A minibinder against Ancylostoma UBC9

The target is UBC9 from Ancylostoma, the conjugating enzyme that attaches SUMO to other proteins. The binding site is a largely nonpolar surface of proline-rich loops and neighbouring helices and strands, and the binder is a helical protein of 63 residues.

Target sequence: MAGIAAGRLAEERKAWRKDHPFGFIAKPVKNPDGTLNLFNWECAIPGKKDTIWEGGLYKIRMLFKDDFPSTPPKCKFEPPLFHPNVYPSGTVCLSLLDENKDWKPSITIKQLLIGIQDLLNNPNPDDPAQAEAYQIFCQNR

Starting binder sequence: NRLEKELNKVLKEIKKYVTKEQYEYVLNFKREVMKEAKNKKQKEEHLRTLITSFKLYLFIKKQ

This is the structural model for those sequences.
Amino acid sequence: MAGIAAGRLAEERKAWRKDHPFGFIAKPVKNPDGTLNLFNWECAIPGKKDTIWEGGLYKIRMLFKDDFPSTPPKCKFEPPLFHPNVYPSGTVCLSLLDENKDWKPSITIKQLLIGIQDLLNNPNPDDPAQAEAYQIFCQNR
Amino acid sequence: NRLEKELNKVLKEIKKYVTKEQYEYVLNFKREVMKEAKNKKQKEEHLRTLITSFKLYLFIKKQ
């Protein structure tokens, strides 16, 4: 099923190159031989206007499996953020990224990146990922 | 370095609102993030990200 995933990811890349939200970056990495690796994307999320994140550009990697779009990508901030919904590894904990919760095959890379941008300023207590950050965050709510 | 001084200011404020164990966790997090910076450009990017993350944390603690 890697052919289905590659086809969908090629379509996602084509759509992104035609039209994407201002300030966002999403592009497949290059393999050592110069070809594109459609299963590993280097992305960047601008900080949302009127938030403490404004002015920053937050690098995030998307890693896709061969059964994409049946399963969501793993989304990992590089470097990790100190954020209740981001694991110490940098991996984003979000229901949209969970095949057993809100992930749907129709969800686009654009929708994921916008959703993660929104998460930065709207932490979700139902998706705890970094125990110390989450514990500290919840103690003063 | 200006970014390092700003990060230290935020860390000093955080220290006022957390336990010793929580503060050691924050310091370790900073240390691990900075370990991954391999050049001056990455070091500055990592410092900026840490400053923003820790400012969010500080804002929450002050509520």

All structures here are predictions, and every effect on binding is computed from them rather than measured.

1. The change F29R puts arginine in the binder's second helix, where Phe29 lies against the target's Pro80, Leu81 and Phe82. It is predicted to impair binding greatly. The binder can no longer be placed reliably on the target, probably because a flexible, charged chain is a poor substitute for a ring on this nonpolar loop.

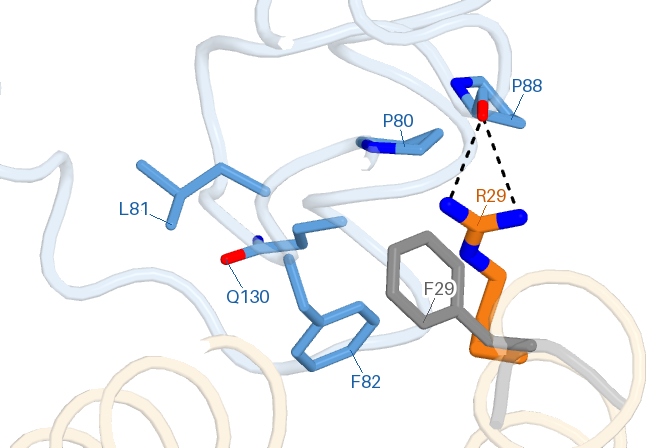
F29R near the target's Pro80, Leu81 and Phe82, with the old side chain in gray, the new one in orange and target residues in blue. Only one of the repeated predictions is pictured each time, with dashes for its possible hydrogen bonds; the text follows the consensus of the predictions, so the two can differ.

2. Again from the starting design, F29L offers leucine to the same three target residues. The modelled interaction gets much weaker, and the binder's position is again uncertain. Hydrophobicity alone seems insufficient here, as leucine lacks the reach and flat face of phenylalanine.

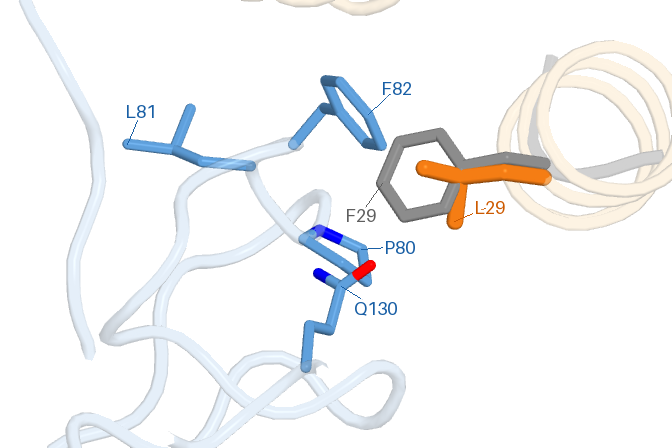
F29L beside the target's Pro80, Leu81 and Phe82.

3. In the binder's third helix, T49V replaces a threonine that touches the target's Pro79. A large improvement in binding is predicted. Val49 keeps that contact and adds the target's Tyr58, while binder Tyr25 gains the target's Ile136. Exchanging a hydroxyl for a methyl preserves the branched shape and probably avoids the cost of burying a polar group. This becomes the best design so far.

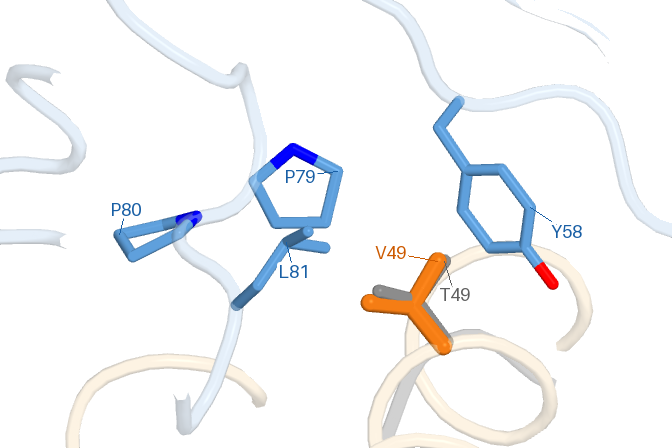
T49V with the target's Tyr58, Pro79, Pro80 and Leu81.

4. With Val49 in place, S53V alters a third-helix serine that rests against the target's Phe82 and hydrogen-bonds to its backbone. The modelled interaction becomes far weaker, and no dependable arrangement of the complex emerges. Valine cannot supply that hydrogen bond, and its extra bulk may crowd the loop, so serine stays.

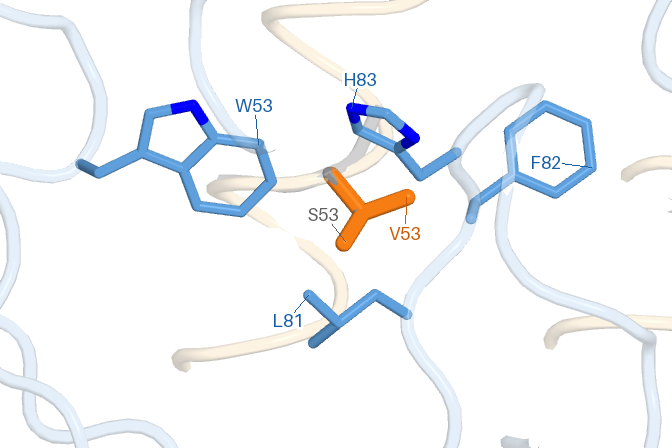
S53V laid onto the earlier design's pose, near the target's Trp53, Leu81, Phe82 and His83.

5. V33A shortens a second-helix valine that only grazes the target's Pro79 and Pro80. The change is predicted to impair binding severely. Ala33 has no consistent contact with the target, but so small a loss hardly explains the result. Valine may also help to brace the binder's helices.

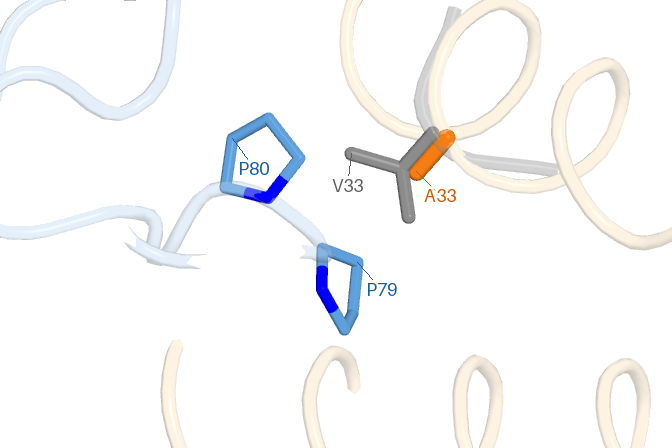
V33A next to the target's Pro79 and Pro80.

6. Binder Gln22, in the second helix, brushes the target's Gln135, Ile136 and Gln139, and Q22E gives it a negative charge with little change in shape. The modelled interaction gets stronger. Glu22 forms a hydrogen bond with Gln139, plausibly because a carboxylate is a good acceptor for that amide. The change joins T49V in the best design so far.

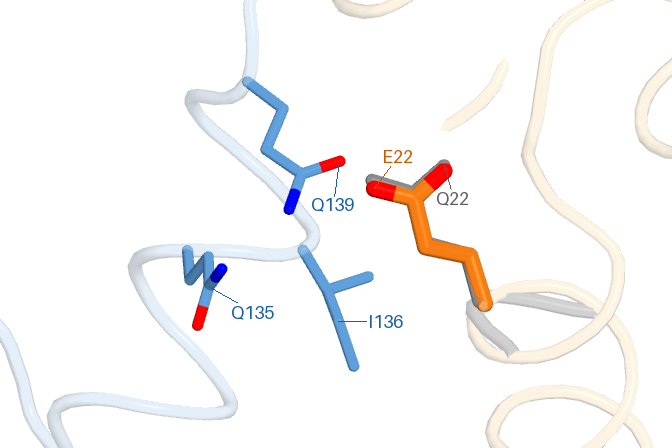
Q22E with the target's Gln135, Ile136 and Gln139.

7. F29H places a smaller, more polar ring where binder Phe29 meets the target's Pro80, Leu81 and Phe82. This is predicted to impair binding. His29 touches Pro80 and Phe82 and hydrogen-bonds to the Pro80 backbone, but gives up Leu81. Binder Val49 also loses the target's Pro79, and binder Ser53 its backbone hydrogen bond. A ring appears to preserve the placement better than arginine or leucine, yet the new bond seems not to repay the losses.

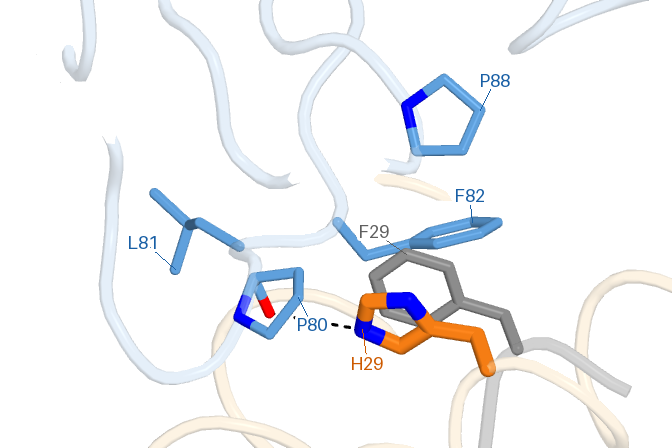
F29H near the target's Pro80, Leu81, Phe82 and Pro88.

8. Near the end of the binder's third helix, I60R replaces an isoleucine that leans on the target's Phe137. The modelled interaction weakens sharply. Arg60 finds no lasting partner, and binder Tyr57 also parts from Phe137. The isoleucine probably holds together a small hydrophobic cluster that a charged side chain cannot sustain.

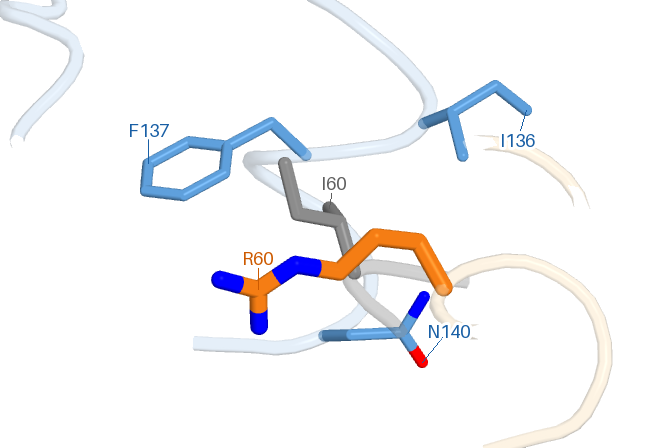
I60R with the target's Ile136, Phe137 and Asn140.

9. Y57E substitutes glutamate for the third-helix tyrosine that spans the target's Phe82 and Phe137. Predicted binding is greatly impaired. Glu57 reaches only Phe82, which suggests that bridging the two phenylalanines takes a broad ring and that a carboxylate is poorly accommodated between them.

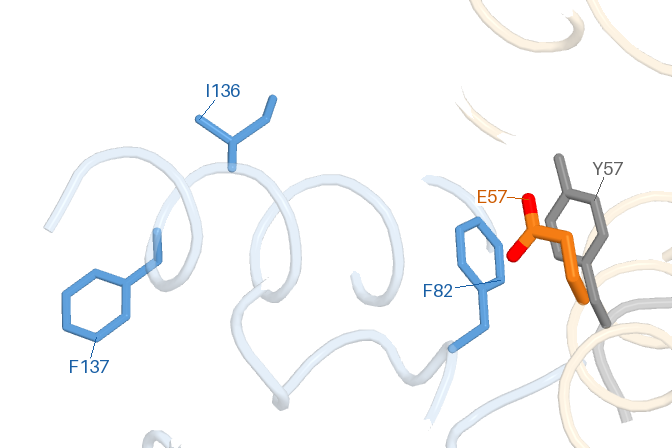
Y57E among the target's Phe82, Ile136 and Phe137.

10. F54S removes the ring of binder Phe54, another third-helix neighbour of the target's Phe82. The result is a much weaker modelled interaction. Ser54 makes no persistent contact, presumably being too short and polar to help enclose the target's ring.

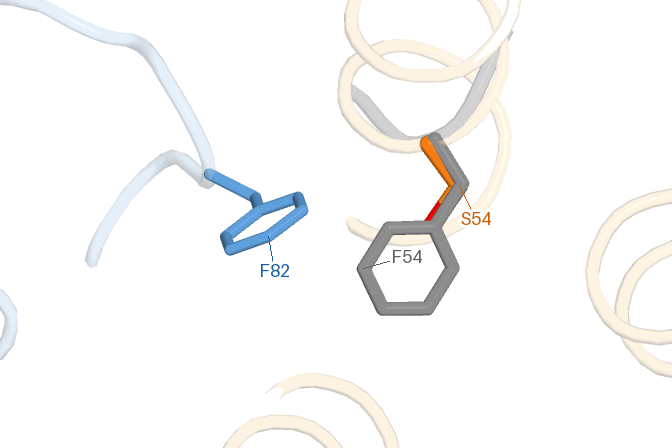
F54S beside the target's Phe82.

11. F54L exchanges the same binder ring, in contact with the target's Phe82, for an aliphatic side chain. It is predicted to impair binding, though less than serine does. Leu54 still touches Phe82, so nonpolar bulk seems to recover part of what the aromatic ring provides. Phe54 is retained.

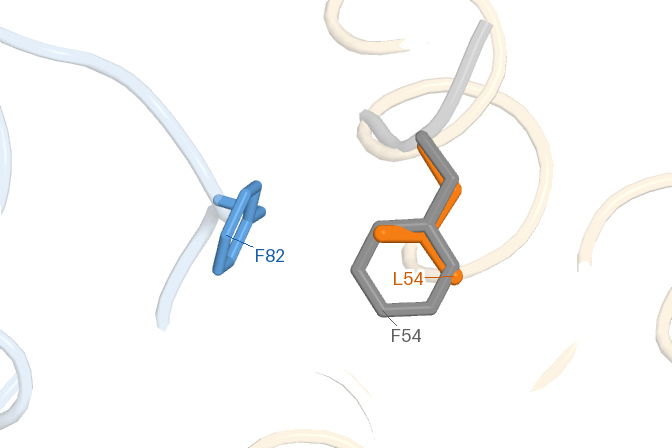
F54L beside the target's Phe82.

12. Leu56, in the binder's third helix, touches the target's Ile52 and His83, and L56I moves its branch point closer to the backbone. The modelled interaction gets far weaker. Ile56 meets the target's Ile52 and Trp53, and the binder shifts. Its Phe29 and Glu32 gain the target's Pro88 and its Val33 gains Pro80, while its Val49 loses Tyr58 and its Thr52 loses Ile52. The altered branching may fit poorly, forcing a placement that the added contacts do not compensate for.

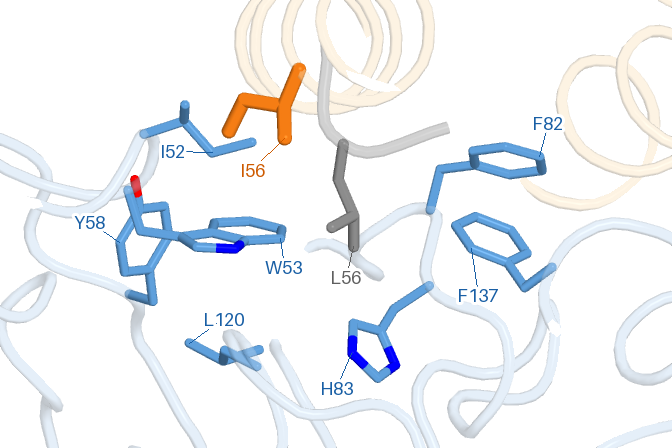
L56I with target residues including Ile52, Trp53, Tyr58 and His83.

13. L56F puts a larger, aromatic side chain in place of that leucine, beside the target's Ile52 and His83. The change is predicted to improve binding. Phe56 keeps both partners and adds the target's Trp53, Asn121 and Pro123, while binder Phe59 gains Ile52. The ring probably fills space that leucine leaves open. The best design so far now carries T49V, Q22E and L56F.

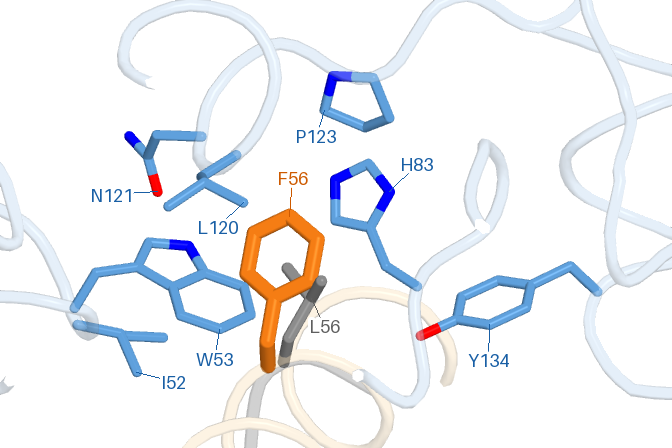
L56F among the target's Ile52, Trp53, His83, Asn121 and Pro123.

14. K5R changes a lysine in the binder's first helix that has no regular contact with the target. Predicted binding is essentially unchanged. Arg5 likewise stays clear of the interface and preserves the charge, which probably explains the indifference. The change is not kept.

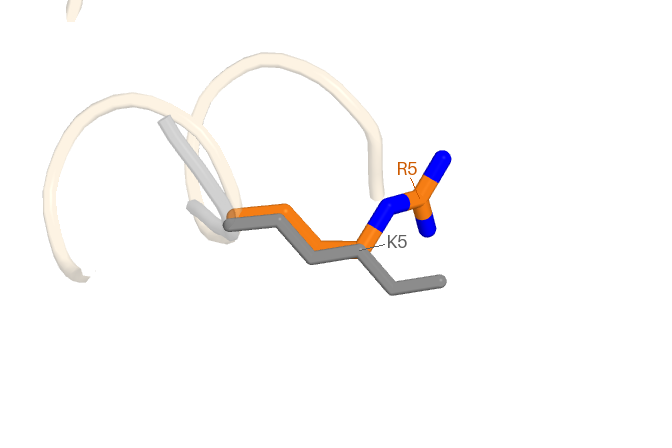
K5R, with no target residue close enough to be drawn.

15. H46D introduces aspartate where His46, in the binder's third helix, lies against the target's Pro79. The modelled interaction gets weaker. Asp46 still touches Pro79, so the contacts alone give no explanation. A small, charged group may cover the proline less well than a ring does.

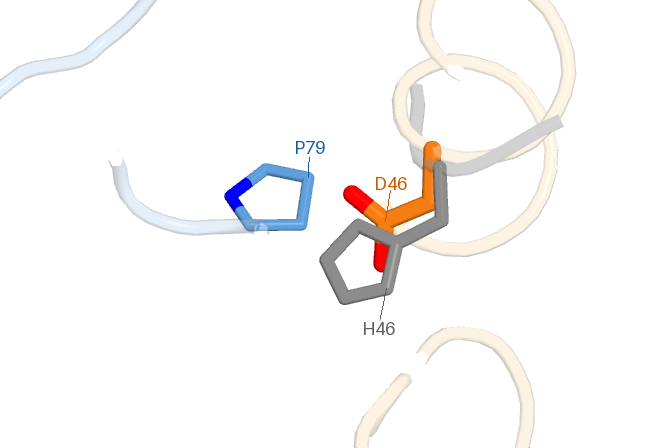
H46D next to the target's Pro79.

16. H46Y replaces the same histidine, next to the target's Pro79, with tyrosine. The modelled interaction stays about as strong. Tyr46 maintains the contact, consistent with either ring offering the proline a suitable flat surface. His46 remains.

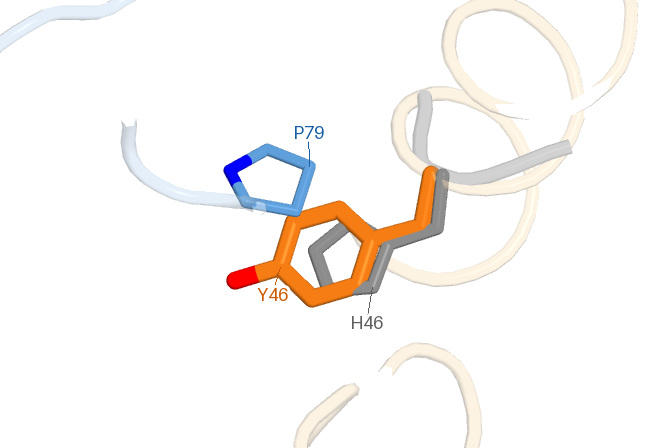
H46Y next to the target's Pro79.

The best design overall is design 13, which combines Q22E, T49V and L56F. It is predicted to bind far better than the starting design, and its interface is modelled with confidence.

Final binder sequence: NRLEKELNKVLKEIKKYVTKEEYEYVLNFKREVMKEAKNKKQKEEHLRVLITSFKFYLFIKKQ

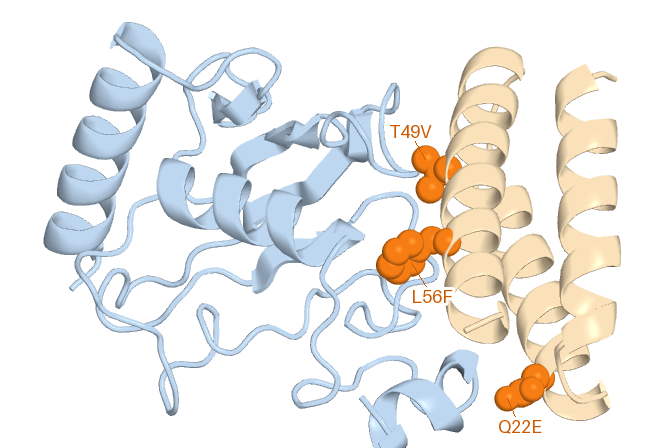
The whole final complex, with the target in pale blue, the binder in pale orange and the side chains changed by Q22E, T49V and L56F as orange spheres.

The predictions favor a binder whose second and third helices surround the target's Phe82, using Tyr25, Val26, Phe29, Ser53, Phe54 and Tyr57. Large aromatic side chains are preferred at binder positions 29, 54 and 57, while position 53 appears to need a small residue that can hydrogen-bond to the target's backbone.

Around this centre, they favor valine at binder positions 33 and 49 and a ring at 46, all near the target's Pro79. Phenylalanine at 56 suits the space by the target's Ile52, Trp53 and Pro123, and isoleucine at 60 suits its Phe137. Charge is accommodated where it has a partner: binder Glu22 can hydrogen-bond to the target's Gln139, although that bond is not evident in the final model, and binder Glu45, never varied, forms a salt bridge with the target's Lys59. The changes to avoid, on these predictions, are placing charge against the nonpolar surface, shrinking the side chains that cover it, and introducing branching next to the backbone at binder positions 53 and 56.